User: A lone phenylalanine stands out among the leucines, methionines and lysines of a helical site on my target, an archaeal CdvA-like coiled-coil domain-containing protein. How does my 69-residue minibinder meet it?

Target: MHLTFHSVPSTMSELGIEKVVVELNGFRQRTAMIKEEMSKVSRALNERAQQLNDLVNKSLSQLRDQLGGTTLSGFLALQGRYQSGEMTDQDYNAQKDYYKGEMANMIRKLDESKKLMMIMAQLDSRPPGAAQMPPGQQRPQQSQQ

Starting binder: MTRRQRLILAVLRAAINLLRVLIGAIDASPDEAGIVRDKLDRAIADLRRAVRRFRRYLDGDDDDDDDDD

This is the structural model for those sequences.
């Protein structure tokens, strides 16, 4: 049973806020999907354990755990408090700027991971001795069993 | 650059682009909601595509059948 949309006759200034709330709720759902997609990448990398998978998995897992989920969830909670009238515009704008900064920090960390991956790609594609693991060497050393 | 490395970089680029779109959405006015929604949908689709291509590479099913859509 879904309630038919019941138009609330508000002042004209309130119609813009209601539209923003609807769009932000849609962003909340998409944000949850983003968090889930990043978790799928991390799990897939773990399942197919390969040398570069550990590097990418660590970077994505750190961002998922440290920044992406709690920062995005915190912003959505902030939006809910603002739309319920719990905050002034000034308080909302200050806290909004905090969450923008946290997302920018996530971007910087992803950029650092990207730069490291590009450096590792150059090293792996050129000298084979710089590969982090000579695969034939590890197995013979294990023959102690 | 190897194919594995290109696929991983595509995932990282798509994640960065998605976060930039989200930051832009924070500042969007209600009149921009449709444009922001379209940008967000594209960014999510790009990330999903990058993840799917990398997973296919990891599975050993690495052919070029996804460039059409």
């Amino acid at each position: 049973m879904h309630l038919t949309f019941h138009s609330v006759p508000s002042t004209m200034s309130e119609l813009g806020i209601e539209k923003v709330v609807v769009e932000l709720n849609g962003f909340r759902q998409r944000t949850a999907m983003i968090k889930e997609e990043m978790s799928k990448v991390s799990r897939a990398l773990n399942e197919r354990a390969q040398q570069l998978n550990d590097l990418v998995n660590k970077s994505l897992s750190q961002l998922r755990d440290q920044l992406g989920g709690t920062t995005l969830s915190g912003f959505l909670a902030l939006q809910g408090r603002y739309q319920s009238g719990e905050m002034t515009d000034q308080d909302y704008n200050a806290q909004k700027d905090y969450y923008k900064g946290e997302m920018a920090n996530m971007i910087r960390k992803l950029d650092e991971s990207k730069k490291l991956m590009m450096i590792m790609a150059q090293l792996d594609s050129r000298p084979p001795g710089a590969a982090q693991m000579p695969p034939g060497q590890q197995r013979p050393q294990q023959s102690q069993q | 650059m190897t194919r594995r490395q290109r696929l991983i970089l595509a995932v990282l680029r798509a994640a960065i682009n998605l976060l930039r779109v989200l930051i832009g959405a924070i500042d969007a006015s209600p009149d921009e909601a449709g444009i922001v929604r379209d940008k967000l949908d594209r960014a999510i689709a790009d990330l999903r595509r990058a993840v799917r291509r990398f997973r296919r590479y990891l599975d050993g099913d690495d052919d070029d059948d996804d460039d059409d859509d």

Expert: That residue, target Phe75, touches binder Ile26. The binder's first helix runs along the target from Lys96 to Ala121, while its second lies against the stretch from Phe27 to Arg48. All structures and binding effects here are computed, not measured.

User: Should the binder mutations p.Arg4Lys and p.Leu9His be avoided?

Expert: As a pair, yes: predicted binding drops. In the starting design, Arg4 grazes target Leu52, and Leu9 rests on target Lys114, Met117 and Met118. The mutant has no reliable placement, perhaps because polar histidine suits those methionines poorly.

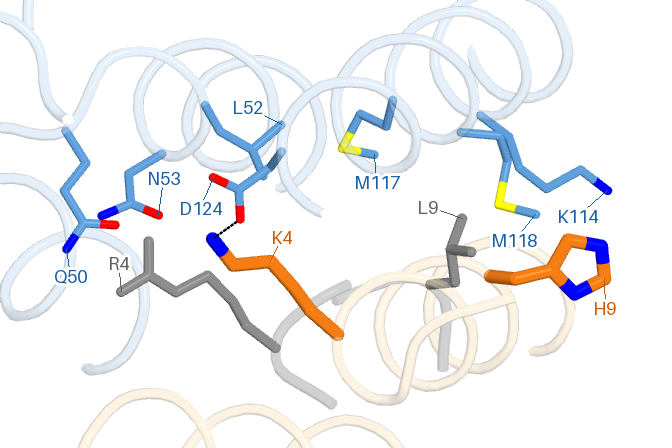
Binder p.Leu9His and p.Arg4Lys near target Leu52, Lys114, Met117 and Met118, with old side chains gray, new ones orange and target residues blue. These views use one predicted model apiece and draw its polar contacts as dashes; the discussion ignores those that don't recur across predictions.

User: What's the verdict on p.Gln5Phe, p.Ile26Trp and p.Pro30Tyr?

Expert: Unfavourable, with weaker predicted binding. Originally, Gln5 meets target Ala121, Ile26 sits against target Phe75, Lys96 and Lys100, and Pro30 hardly makes contact. Three bulky aromatics may crowd the interface, but the mutant's position is too uncertain to tell.

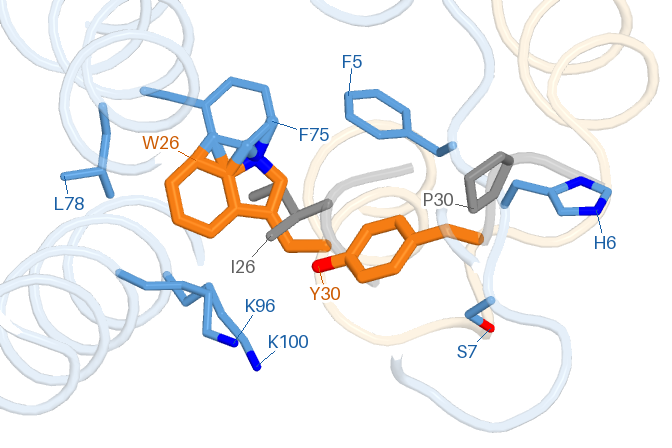
Binder p.Ile26Trp and p.Pro30Tyr with target Phe5, Phe75, Lys96 and Lys100.

User: Briefly, what is the expected effect of p.Leu9Ile, p.Leu19Asp and p.Ala25Gly?

Expert: They are expected to diminish binding, and no dependable complex emerges. Leu19 normally nestles against target Met106 and Ile107, where burying aspartate's charge would probably be costly. Reshaping position 9 could also matter, as could helix-loosening glycine at the otherwise uninvolved position 25.

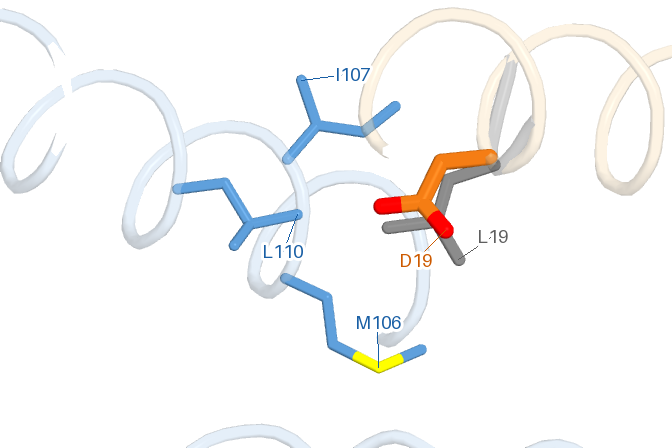
Binder p.Leu19Asp, laid onto the earlier pose, with target Met106, Ile107 and Leu110.

User: Should I avoid p.Ile23Val with p.Leu58Ala?

Expert: Not necessarily; the pair is predicted to be neutral. Valine keeps isoleucine's contact with target Met103. Alanine gives up the second helix's contact with target Leu45, suggesting that it contributes little. Neither mutation is kept.

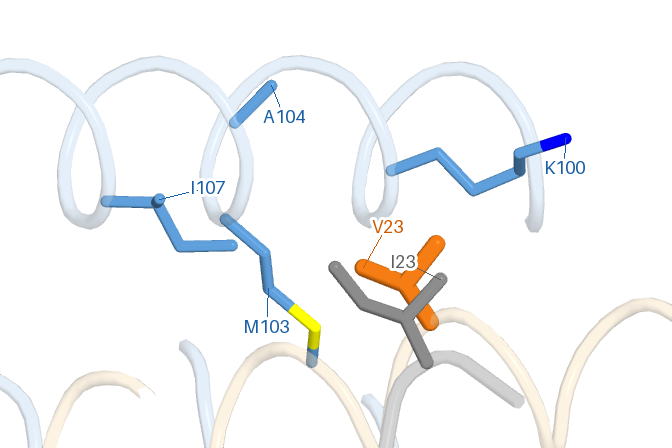
Binder p.Ile23Val with target Lys100, Met103, Ala104 and Ile107.

User: What's the verdict on p.Gln5Glu and p.Phe54Tyr?

Expert: Unfavourable: modelled binding weakens. Gln5 touches target Ala121 and Phe54 touches target Leu45, whereas the mutant cannot be placed with confidence. Both mutations add polarity beside nonpolar partners, which may be the cost.

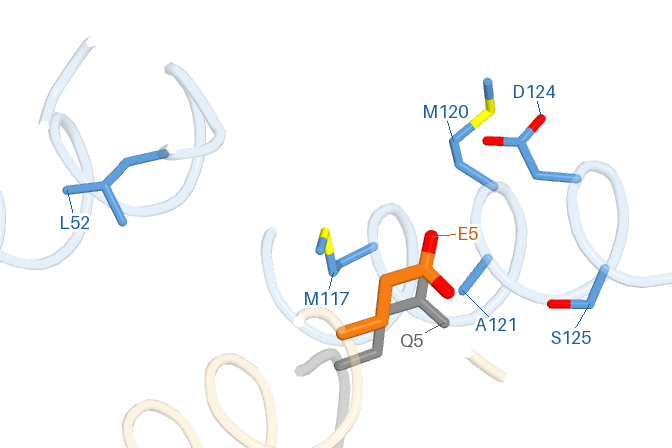
Binder p.Gln5Glu with target Met117, Ala121 and Asp124.

User: In short, what should I expect from p.Gln5Thr and p.Leu12Asn?

Expert: Expect diminished binding. Gln5 lies against target Ala121 and Leu12 against target Lys114, but the mutant has no trustworthy arrangement. Asparagine removes hydrophobic surface, and both new residues are poorer helix formers, so either could contribute.

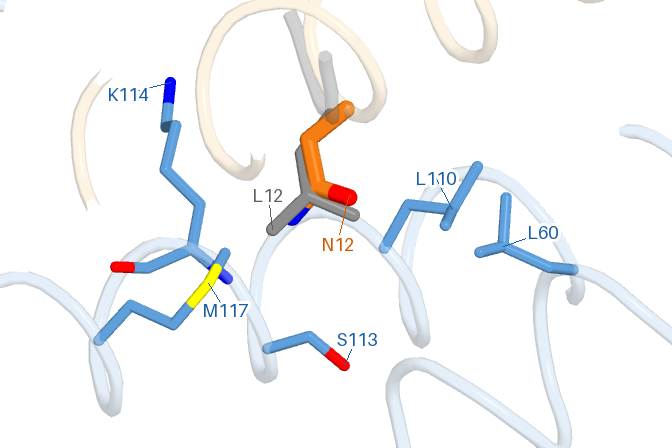
Binder p.Leu12Asn with target Leu60, Leu110, Lys114 and Met117.

User: Should p.Ile8Asp and p.Leu9Met be avoided?

Expert: Together, yes: computed binding falls, and the starting design remains the best design so far. Ile8 lies against target Val56 and Met117, with Leu9 also on Met117. The mutant's placement is unresolved, plausibly because aspartate brings charge into this greasy patch.

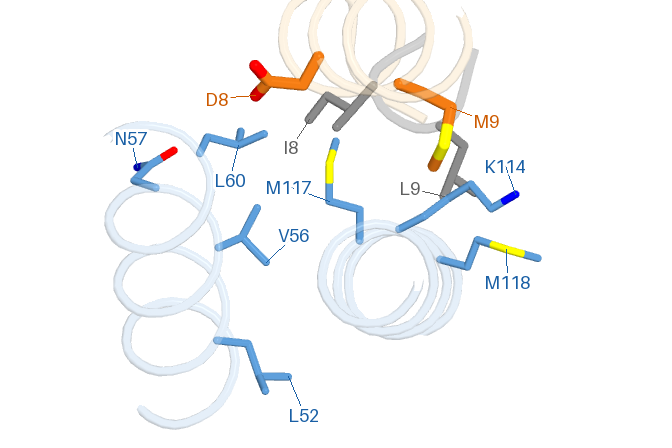
Binder p.Leu9Met and p.Ile8Asp with target Val56, Lys114, Met117 and Met118.

User: What's the verdict on p.Arg13Glu, p.Ala25Lys and p.Leu47His?

Expert: Favourable: predicted binding improves, and all three enter the best design so far. Arg13 holds a positive charge near target Lys114, whereas Glu13 lies against that lysine and forms a salt bridge. Trading repulsion for attraction is the likeliest explanation, since positions 25 and 47 lack stable contacts before and after. The binder also shifts, separating Leu9 from target Met117 and Leu22 from target Leu72.

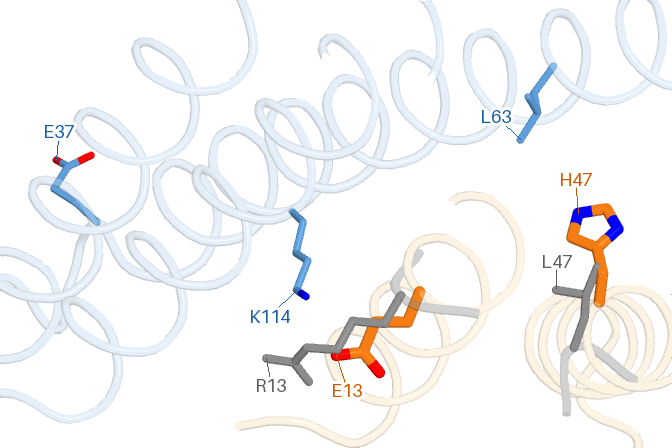
Binder p.Arg13Glu and p.Leu47His with target Glu37, Leu63 and Lys114.

User: For my report, what is the expected effect of p.Ile8Val and p.Leu22Ile?

Expert: Essentially none is expected, so neither is kept. Valine still reaches target Met117. Position 22 retains target Met103 while exchanging Leu67 for Leu72 and Phe75. Both positions seem to tolerate a similar aliphatic side chain.

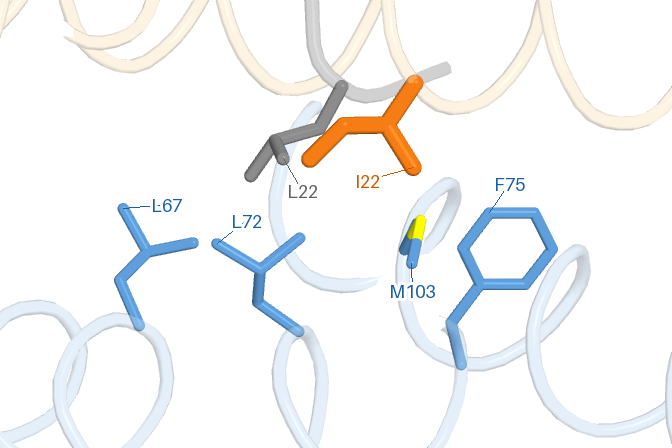
Binder p.Leu22Ile with target Leu67, Leu72, Phe75 and Met103.

User: Should I avoid p.Leu22Tyr, p.Ile26Val and p.Asp27Met?

Expert: As a set, yes: predicted binding drops. Tyr22 reaches target Leu72, Phe75 and Met103, much as isoleucine does. The smaller Val26, however, loses target Lys100 and Met103, and Met27 trades a salt bridge to target Lys100 for contact with Lys96. Those losses may explain the decline.

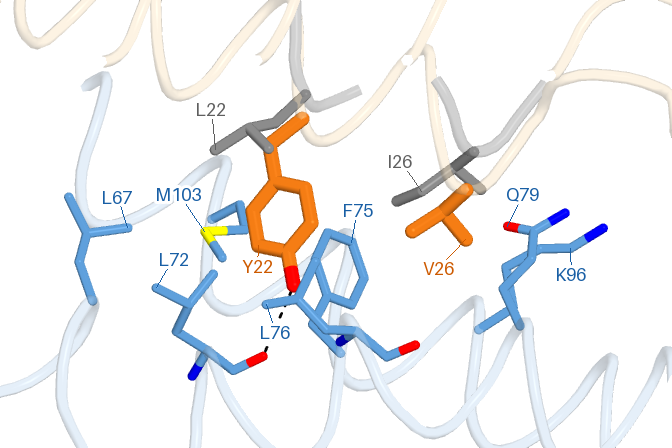
Binder p.Leu22Tyr and p.Ile26Val with target Leu72, Phe75, Lys96 and Met103.

User: What's the verdict on p.Leu12Phe and p.His47Tyr?

Expert: Favourable: modelled binding improves, making this mutant the best design so far. Leu12 touches target Ser113 and Lys114; phenylalanine keeps both and adds Val56, Leu60, Leu110 and Met117, apparently filling a hydrophobic hollow between target helices. Tyr47 reaches target Leu67, where histidine has no lasting contact, so both mutations may help. The binder shifts too: Arg4 hydrogen-bonds to target Asn57, Ile8 meets target Leu60, Leu22 regains target Leu72, and Gln5 leaves target Ala121.

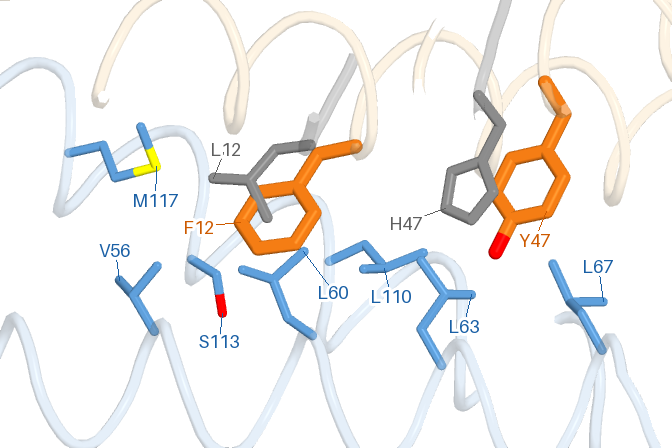
Binder p.Leu12Phe and p.His47Tyr with target Val56, Leu60, Leu67, Leu110 and Met117.

User: Briefly, what is the expected effect of p.Arg4Ser and p.Lys25Gly?

Expert: They are expected to diminish binding. Arg4 hydrogen-bonds to target Asn53 and Asn57, which serine seems too short to reach. Lys25 only brushes target Phe75, but glycine loses even that and may destabilise the helix.

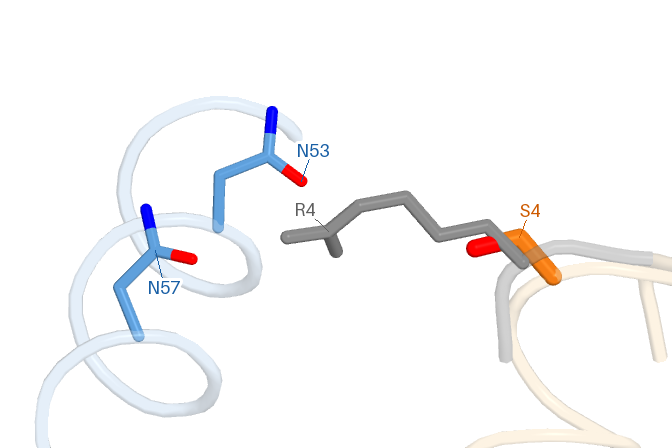
Binder p.Arg4Ser with target Asn53 and Asn57.

User: Should p.Val11Thr and p.Ile23Leu be avoided?

Expert: Not necessarily; predicted binding is about the same, and neither is carried forward. Position 11 skims target Leu60 and Leu63 either way, and leucine preserves contact with target Lys100 and Met103. Ile16 gains target Lys114 and Ile26 gains target Met103, without evident benefit.

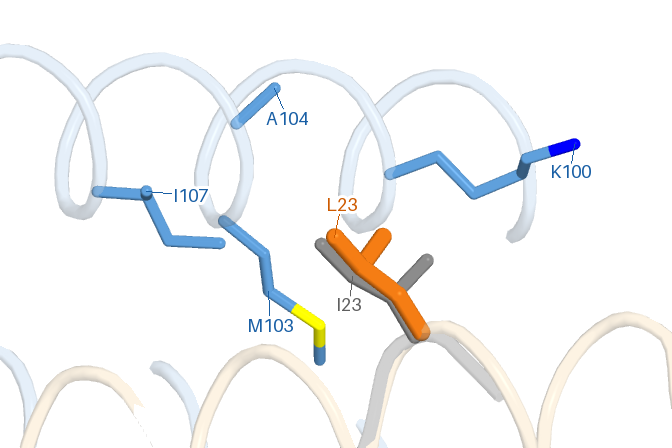
Binder p.Ile23Leu with target Lys100, Met103, Ala104 and Ile107.

User: What's the verdict on p.Glu13Arg and p.Ile23Ala?

Expert: Unfavourable, with weaker computed binding. Restoring arginine removes the salt bridge to target Lys114, while alanine loses target Lys100 and scarcely reaches Met103. Both losses plausibly matter, and Gln5's return to target Ala121 does not compensate.

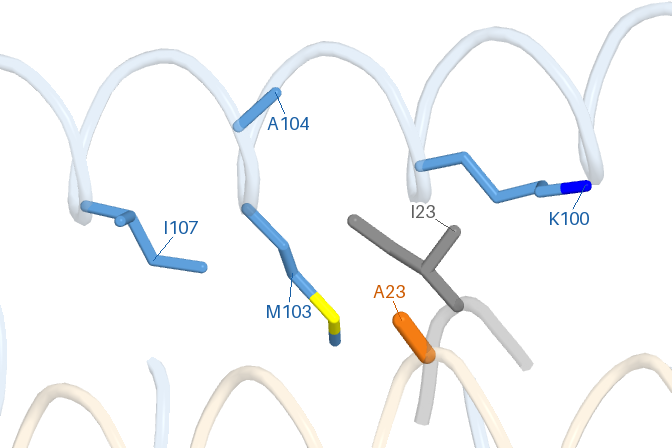
Binder p.Ile23Ala with target Lys100, Met103, Ala104 and Ile107.

User: In short, what should I expect from p.Phe12His, p.Leu22Asp and p.Ile23Val?

Expert: Expect greatly diminished binding, with no credible bound arrangement. Histidine puts a polar ring in Phe12's hydrophobic hollow, and aspartate brings charge to where Leu22 meets target Leu72, Phe75 and Met103. These are likelier causes than Val23, which an earlier mutant tolerates.

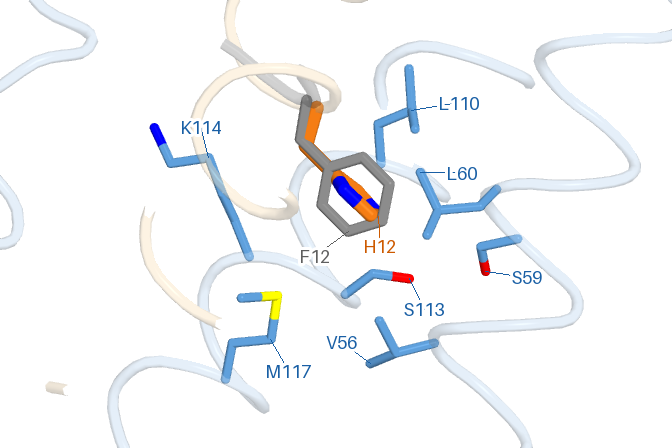
Binder p.Phe12His, laid onto the earlier pose, with target Val56, Leu60, Leu110 and Met117.

User: Should I avoid p.Ile44Met and p.Arg55Asp?

Expert: No, they are predicted to boost binding, and both are kept. In the best design so far, neither Ile44 nor Arg55 on the second helix holds a stable contact. Flexible Met44 now reaches target Leu72, and Asp55 forms a salt bridge with target Arg64. Either or both could supply the gain.

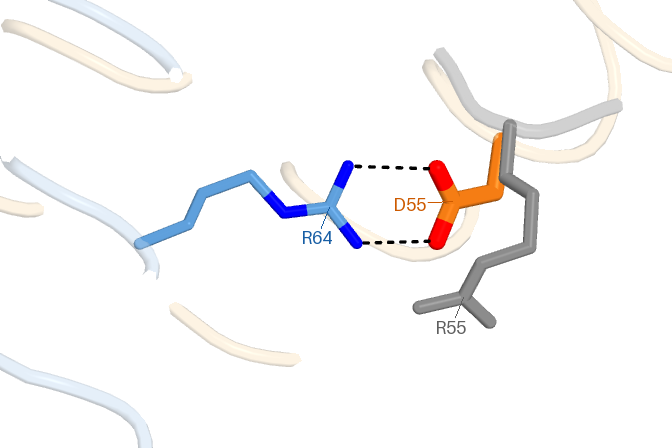
Binder p.Arg55Asp with target Arg64.

User: Which design comes out best overall?

Expert: That last mutant, with far better predicted binding than the start. It carries p.Leu12Phe, p.Arg13Glu, p.Ala25Lys, p.Ile44Met, p.Leu47Tyr and p.Arg55Asp.

Final binder: MTRRQRLILAVFEAAINLLRVLIGKIDASPDEAGIVRDKLDRAMADYRRAVRRFDRYLDGDDDDDDDDD

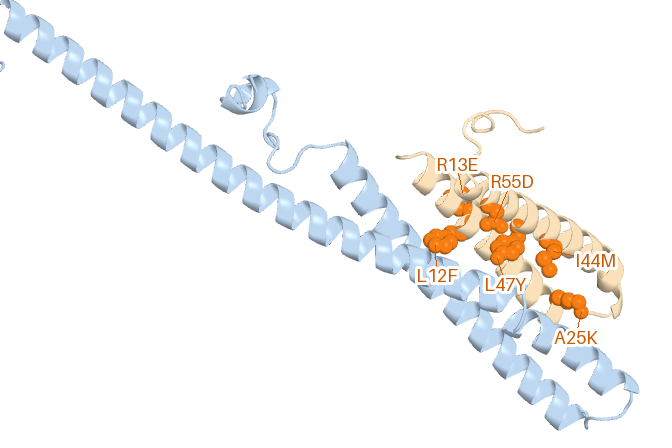
The whole final complex, with the target pale blue, the binder pale orange and side chains that differ from the start as orange spheres.

User: So what does this target want from a binder?

Expert: The predictions favour a hydrophobic stripe along the first helix. Aromatic Phe12 sits among target Val56, Leu60, Leu110 and Met117, flanked by aliphatic Ile8 and Leu9. Ile16, Leu19, Leu22, Ile23 and Ile26 continue the stripe toward target Met103 and Phe75, and similar aliphatic residues appear acceptable at 8, 22 and 23. On the second helix, large side chains at 44, 47 and 54 cover target Leu72, Leu67 and Leu60, respectively.

Around that core, they favour acids facing the target's basic residues: Glu13 to Lys114, Asp27 to Lys100 and Asp55 to Arg64. A long hydrogen-bond donor at 4 reaches target Asn53 and Asn57.

They disfavour polar or charged residues in the stripe, a positive charge at 13, and trimming 4 to serine or 23 to alanine. Because every mutant combines mutations, each of these single-position preferences remains an inference.